Biochemist: The target is a bacterial Cupin 2 conserved barrel domain protein, possibly just one domain of it: MKKHNVFDIDGMEMPAGRRTRVMIGSNGAIDGEYFCQGYVVIYPDGSIPMHEHETVETYTILKGSGRMTVDGEVSEVREGDFVYIDSHKEHELVNTGDEDLHMMFVYAPKMVVAHWAEEQAGRV

The starting design is a 67-residue minibinder: NREREERALDLLIAMVRKIENNEFVDEAEIERLKAQYAGNPDITRLAAFTLQLLAQRDARQAAQQQQ

The two are predicted to dock like this:
């Protein structure tokens, strides 16, 4: 059994006002198979900026609320919502609330996604 | 100038990709770029991120070698 707690992982502080933690998969705390899974805390007025990738992905809203955009379709999201994002669809999640938004992502297949470096460079 | 700054960003992004692919990256080069472009917030932020990723990778590898 391989086990790690989110709070034992420093993760990545992103300029768009969130902390992203890869827990399982490529460069994750646990090196698993088939998929990657992580945990994101989005601060008030923070976001996961608009981006796309080859992998299919799910977002699960664990706490808080926000605005989700997928290929131009906009929806409010809240605790308990699951969002499925097809391969190559552009997507964004913005924390529109006054408290931290907690979200768990899963993407597949297992691979390294490179958009975080471009974000840190100020190019996204 | 702007061309040099864009090249520095490209170099740092390439180093991040090497770290993610478990390849060698010279930490001194990251520190040199951070110091050389201390007035550019995009370069300093990306350099700090690159150093953080390198340290995290090294910590994971050290923990694996203890098993």
């Amino acid at each position: 059994m391989k086990k790690h707690n989110v709070f034992d992982i420093d993760g990545m502080e992103m300029p768009a006002g969130r902390r992203t933690r890869v827990m399982i998969g490529s460069n994750g705390a646990i090196d698993g198979e088939y998929f990657c899974q992580g945990y994101v805390v989005i601060y008030p007025d923070g976001s996961i900026p608009m981006h796309e990738h080859e992998t299919v992905e799910t977002y699960t809203i664990l706490k808080g609320s926000g605005r989700m955009t997928v290929d131009g379709e906009v929806s409010e999201v809240r605790e308990g919502d699951f969002v499925y994002i097809d391969s190559h669809k552009e997507h964004e999640l913005v924390n529109t609330g006054d408290e931290d938004l907690h979200m768990m992502f899963v993407y597949a297949p297992k691979m390294v996604v490179a958009h975080w470096a471009e974000e840190q460079a100020g190019r996204v | 100038n702007r061309e040099r700054e864009e090249r520095a960003l490209d170099l740092l992004i390439a180093m991040v990709r090497k770290i993610e692919n478990n390849e060698f990256v010279d930490e001194a080069e990251i520190e040199r770029l951070k110091a050389q472009y201390a007035g550019n917030p995009d370069i300093t932020r990306l350099a700090a991120f690159t150093l953080q990723l390198l340290a995290q990778r090294d910590a994971r590898q050290a923990a694996q070698q203890q098993q």

Where do they meet?

Structural biologist: All structures and effects on binding here come from a prediction model, so they are presumably sensible guesses, but not measurements. The site includes a target helix running from Ala114 to Ala121, flanked by Val112 and Arg123, along with Gly11, Met12 and the loop around Asn27. From the binder's first helix, Glu6 and Asp10 form salt bridges with target Arg123, and Arg17 pairs with target Glu118. Its third helix lies against target Gln120, Ala121 and Met12.

Biochemist: What happens with binder Glu20 to Lys?

Structural biologist: That variant is far less likely to bind, by the model. Glu20 rests against target Val112, and its backbone hydrogen-bonds to target Asn27. With lysine, the binder has no reliable placement, so there are no new contacts to read. A positive charge may be unwelcome here.

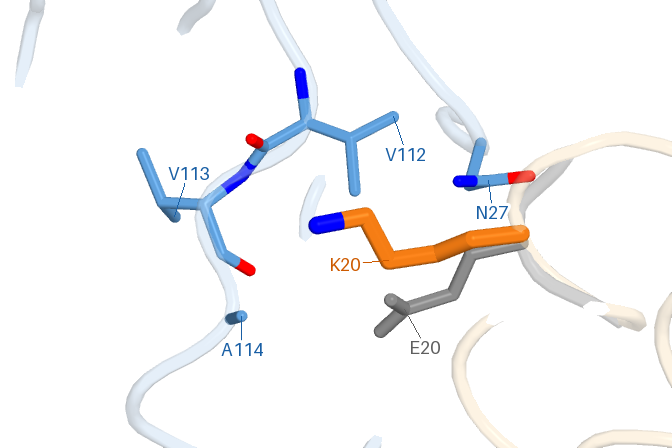
Binder Glu20 to Lys, overlaid on the earlier pose, with the old side chain gray, the new one orange, and target Asn27, Val112, Val113 and Ala114 blue. Only one of the repeated predictions is pictured each time, with dashes for its possible hydrogen bonds; some don't hold up in repeat predictions, and the text doesn't count them.

Biochemist: How about Gln56 to His together with Arg60 to Leu?

Structural biologist: The pair is predicted to be very harmful. Gln56 hydrogen-bonds to the backbone of target Gly11, and Arg60 lies against target Asn27. With both replaced, the model cannot settle on an arrangement, and this variant alone cannot divide the blame.

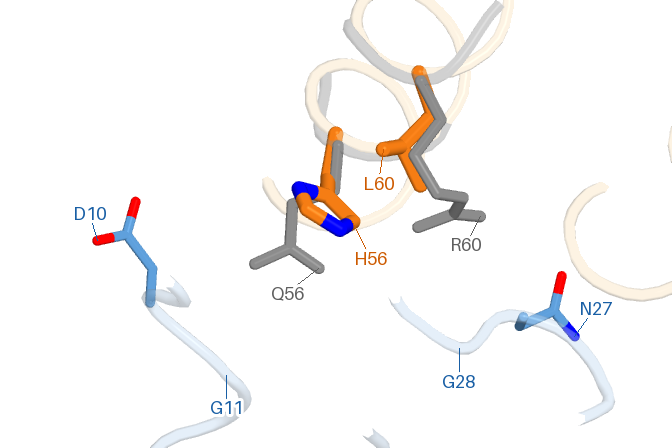
Binder Gln56 to His and Arg60 to Leu, overlaid on the earlier pose near target Asp10, Gly11, Asn27 and Gly28.

Biochemist: And Glu6 to Asp with Arg45 to Ser?

Structural biologist: Those swaps are expected to hurt badly. Glu6 holds target Arg123, while Arg45 touches target Pro15 and Gln120 and hydrogen-bonds to the latter's backbone. The shorter replacements might fail to reach their partners, but no trustworthy complex emerges to show it.

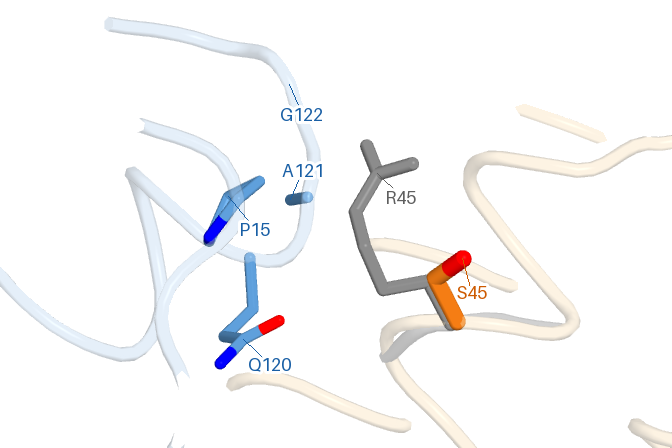
Binder Arg45 to Ser, overlaid on the earlier pose beside target Pro15, Gln120 and Ala121.

Biochemist: What does Phe49 to Leu do?

Structural biologist: It is predicted to destabilize the complex greatly. The binder's ring sits against target Met12 and Gln120, bridging a strand and the helix. Leucine leaves the docking uncertain. It is still hydrophobic, so I infer that the ring's size or flat shape matters.

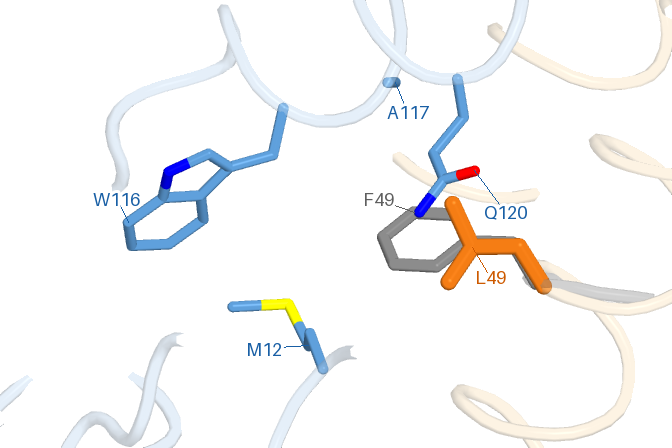
Binder Phe49 to Leu, overlaid on the earlier pose among target Met12, Trp116, Ala117 and Gln120.

Biochemist: What about Arg60 to Leu by itself?

Structural biologist: That variant is predicted to bind more weakly. Where arginine leans on target Asn27, leucine only grazes target Gly28 and Ala29. Binder Leu46 gains contact with target Ala117, but binder Leu53 leaves target Met12, and binder Gln56 loses its bond to target Gly11. A long polar side chain seems better suited to this loop. The milder setback also suggests that His56 added to the damage in the earlier pair.

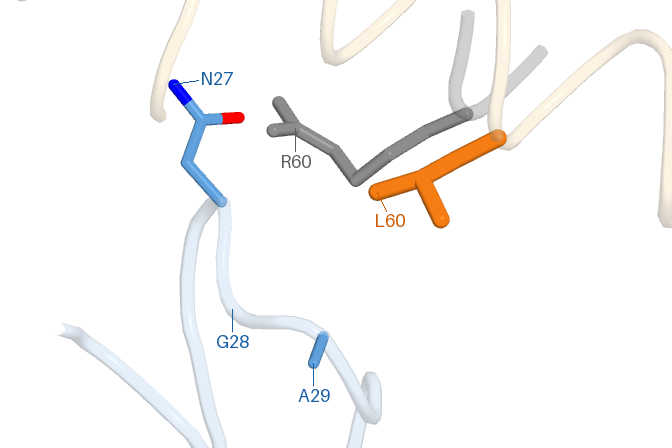
Binder Arg60 to Leu beside target Asn27, Gly28 and Ala29.

Biochemist: Suppose the swaps are Glu6 to His and Arg45 to Pro.

Structural biologist: Binding becomes much less likely, by the model. Histidine removes the negative charge facing target Arg123. Proline cannot reproduce arginine's hydrogen bond to target Gln120, and it tends to disrupt helices. Either could matter, and the binder's position is too doubtful to tell.

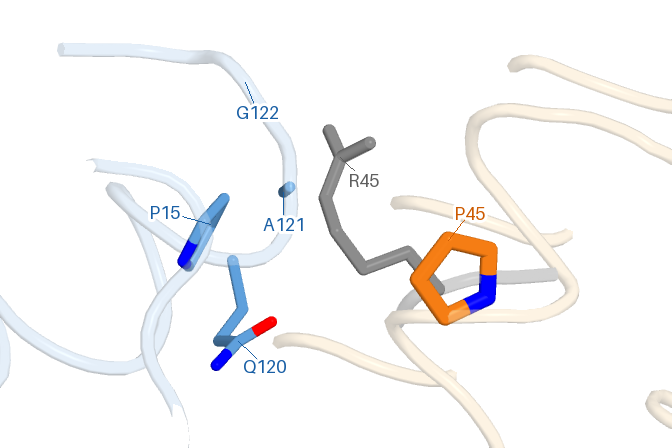
Binder Arg45 to Pro near target Pro15, Gln120 and Ala121.

Biochemist: And Glu6 to Trp with Leu46 to Tyr?

Structural biologist: Together they are predicted to be severely harmful. Leu46 fits against target Gln120 and Ala121, where tyrosine may be too bulky, and tryptophan cannot form a salt bridge with target Arg123. Without a dependable structure, neither explanation can be singled out.

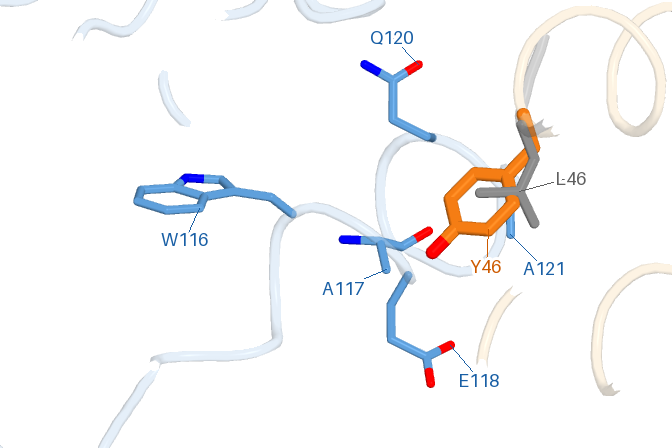
Binder Leu46 to Tyr, overlaid on the earlier pose against target Ala117, Gln120 and Ala121.

Biochemist: What comes of Gln36 to Arg with Leu53 to Met?

Structural biologist: This variant is predicted to bind more tightly, and it replaces the starting design as the best design so far. Position 36, on the binder's second helix, has no lasting contact with the target before or after. Met53 touches target Met12, as leucine did. Elsewhere, binder Ile13 gains contact with target Ala117 and Glu118, and binder Leu46 with Ala117. Flexible methionine may let the helices settle more snugly, but the swaps come together, so neither gets sole credit.

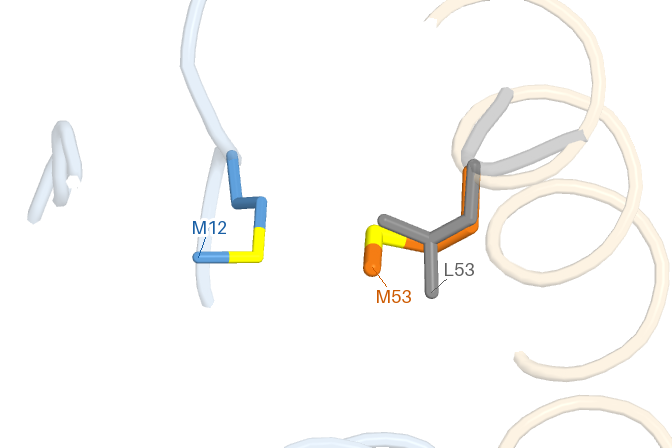
Binder Leu53 to Met against target Met12.

Biochemist: With those carried forward, what does Gln56 to His do?

Structural biologist: It is expected to hurt a great deal. Glutamine's amide hydrogen-bonds to the backbone of target Gly11, and with histidine the model finds no convincing fit. Perhaps the stiffer ring cannot put a donor in the same place.

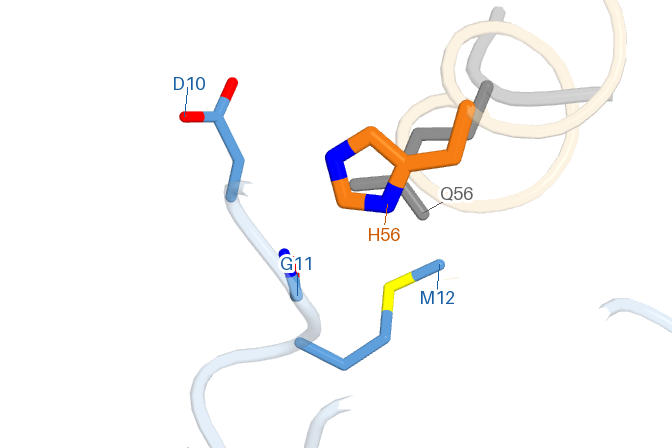
Binder Gln56 to His near target Asp10, Gly11 and Met12.

Biochemist: How does Glu20 to Ala fare?

Structural biologist: It is predicted to destabilize the complex. Alanine still touches target Val112 but loses both the packing and the hydrogen bond with target Asn27. Binder Met53 now touches Asn27, and binder Arg60 hydrogen-bonds to it and to the backbone of target Gly28, while binder Ile13 loses target Glu118. The gains apparently do not make up for a side chain too short to span Asn27 and Val112.

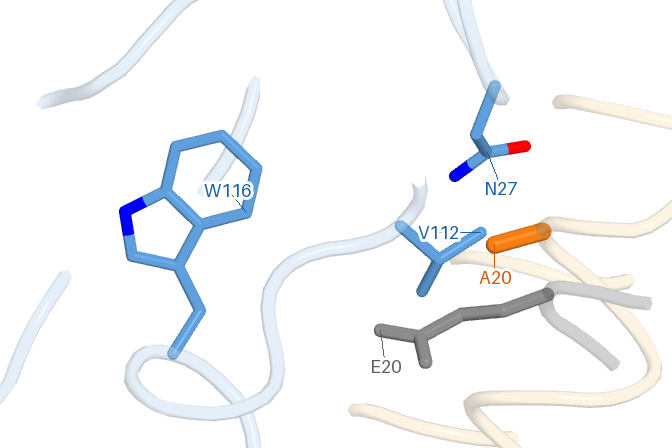
Binder Glu20 to Ala among target Asn27, Val112 and Trp116.

Biochemist: What about Arg17 to Leu?

Structural biologist: The swap is predicted to be helpful, and it joins the best design so far. It trades the salt bridge with target Glu118 for packing against target Val112 and Ala114. Binder Asn21 also reaches Val112, and binder Arg60 touches target Ala29 and hydrogen-bonds to the backbone of target Gly28, although binder Glu20 loses its backbone bond to target Asn27. Covering this small nonpolar patch is plausibly worth more than a charge pair that competes with water.

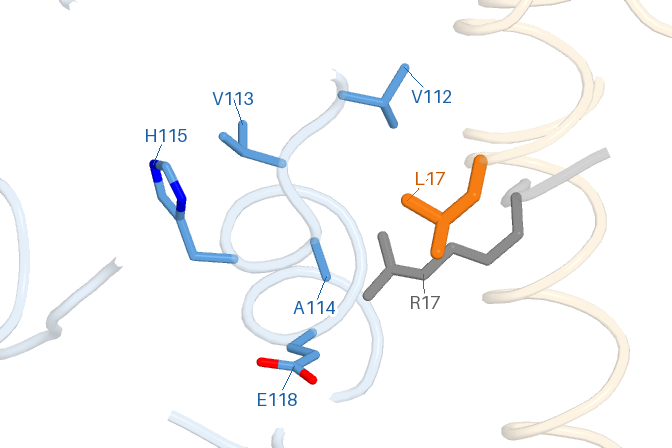
Binder Arg17 to Leu beside target Val112, Ala114 and Glu118.

Biochemist: And Asp42 to Asn?

Structural biologist: It is predicted to be harmless, with no real gain, and is not kept. Either residue rests against target Ala121 from the binder's third helix. They are nearly the same size, so the charge seems unimportant for that contact.

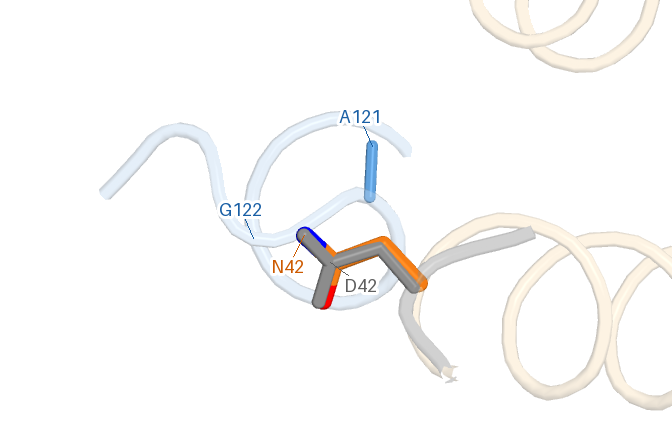
Binder Asp42 to Asn next to target Ala121 and Gly122.

Biochemist: What does Gln56 to His do now that the binder has Leu17?

Structural biologist: The variant is predicted to bind more weakly, so glutamine stays. This time histidine has a definite position, lying against target Asn27 and hydrogen-bonding to its backbone. The bond to target Gly11 is gone, and binder Arg60 loses contact with target Ala29. Every variant with His56 falls behind, which suggests that the link to Gly11 is hard to replace.

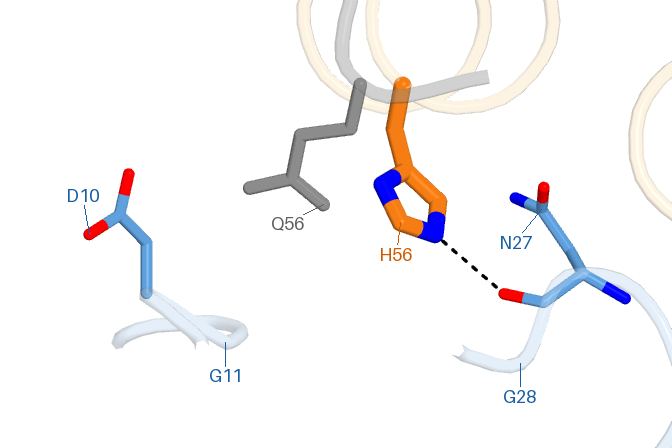
Binder Gln56 to His with target Asp10, Gly11, Asn27 and Gly28.

Biochemist: What about Glu6 to Asp alone?

Structural biologist: It is expected neither to help nor to hurt, and Glu6 remains. Aspartate loses the salt bridge with target Arg123 but keeps the hydrogen bond from its own backbone. Binder Asp10 may supply enough opposing charge. This points toward Ser45 as the trouble in the earlier pairing with Asp6, though the surrounding design has changed.

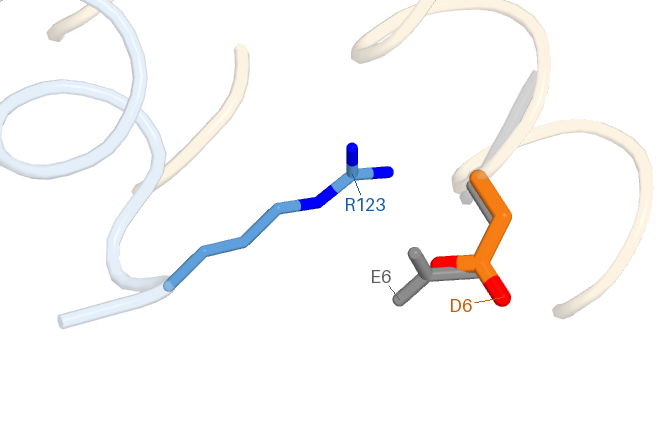
Binder Glu6 to Asp beside target Arg123.

Biochemist: How about Ile13 to His?

Structural biologist: That makes the design far less likely to bind, by the model. Ile13, on the binder's first helix, nestles among target Ala117, Glu118, Ala121 and Arg123. With histidine, no credible binding arrangement appears. A polar ring probably suits those alanine methyl groups much less than a branched hydrocarbon does.

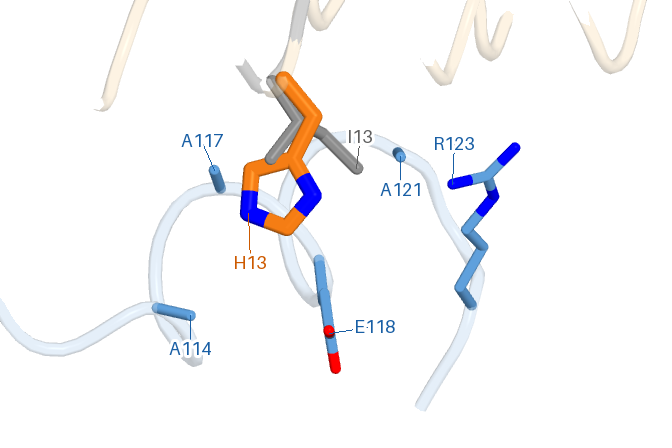
Binder Ile13 to His among target Ala114, Ala117, Glu118, Ala121 and Arg123.

Biochemist: And Glu20 to Gln?

Structural biologist: It is predicted to stabilize the complex, and it is kept. Glutamine touches target Asn27 and Val112 just as glutamate does, so those contacts do not explain the gain. Taken with lysine and alanine on earlier designs, it suggests that this position favors glutamate's length without a charge.

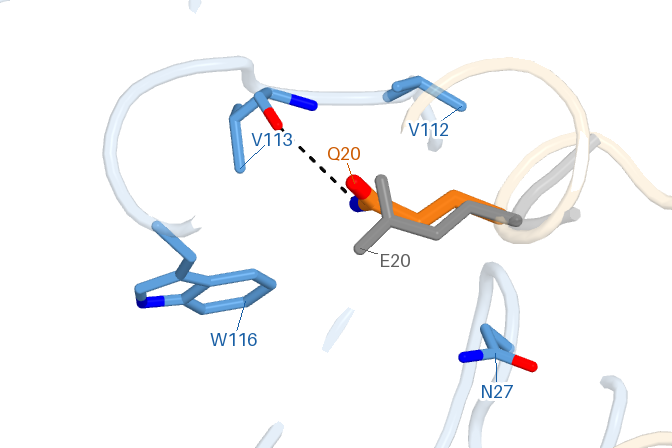
Binder Glu20 to Gln near target Asn27, Val112, Val113 and Trp116.

Biochemist: Which design is best overall?

Structural biologist: The one combining Arg17 to Leu, Glu20 to Gln, Gln36 to Arg and Leu53 to Met. It is predicted to bind far more tightly than the starting design, and the model is confident of its interface.

Its sequence is: NREREERALDLLIAMVLKIQNNEFVDEAEIERLKARYAGNPDITRLAAFTLQMLAQRDARQAAQQQQ

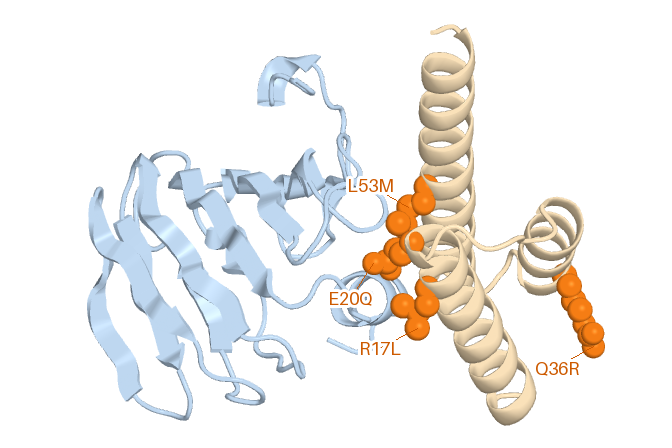
The whole final complex, with the target pale blue, the binder pale orange, and the side chains that differ from the start as orange spheres.

Biochemist: So what does this target want from a binder?

Structural biologist: The predictions favor a nonpolar face against the target's helix and neighboring strand. Binder Ile13 covers target Ala117 and Ala121, Leu17 covers target Val112 and Ala114, and aromatic Phe49 spans target Met12 and Gln120. Binder Leu46 and Met53 complete that face, though no variant isolates either.

Around it, they favor long polar side chains on the binder: neutral Gln20 between target Asn27 and Val112, Gln56 at the backbone of target Gly11, Arg60 at the target's Asn27 loop, and probably Arg45 at the backbone of target Gln120. Acidic residues face target Arg123, although the salt bridge from binder position 6 appears dispensable, as does the charge at binder position 42.

In the binder, the predictions argue against histidine at 13 or 56, lysine or alanine at 20, and leucine at 49 or 60. Serine or proline at 45, tyrosine at 46, and histidine or tryptophan at 6 are suspect too, but only on the evidence of paired swaps.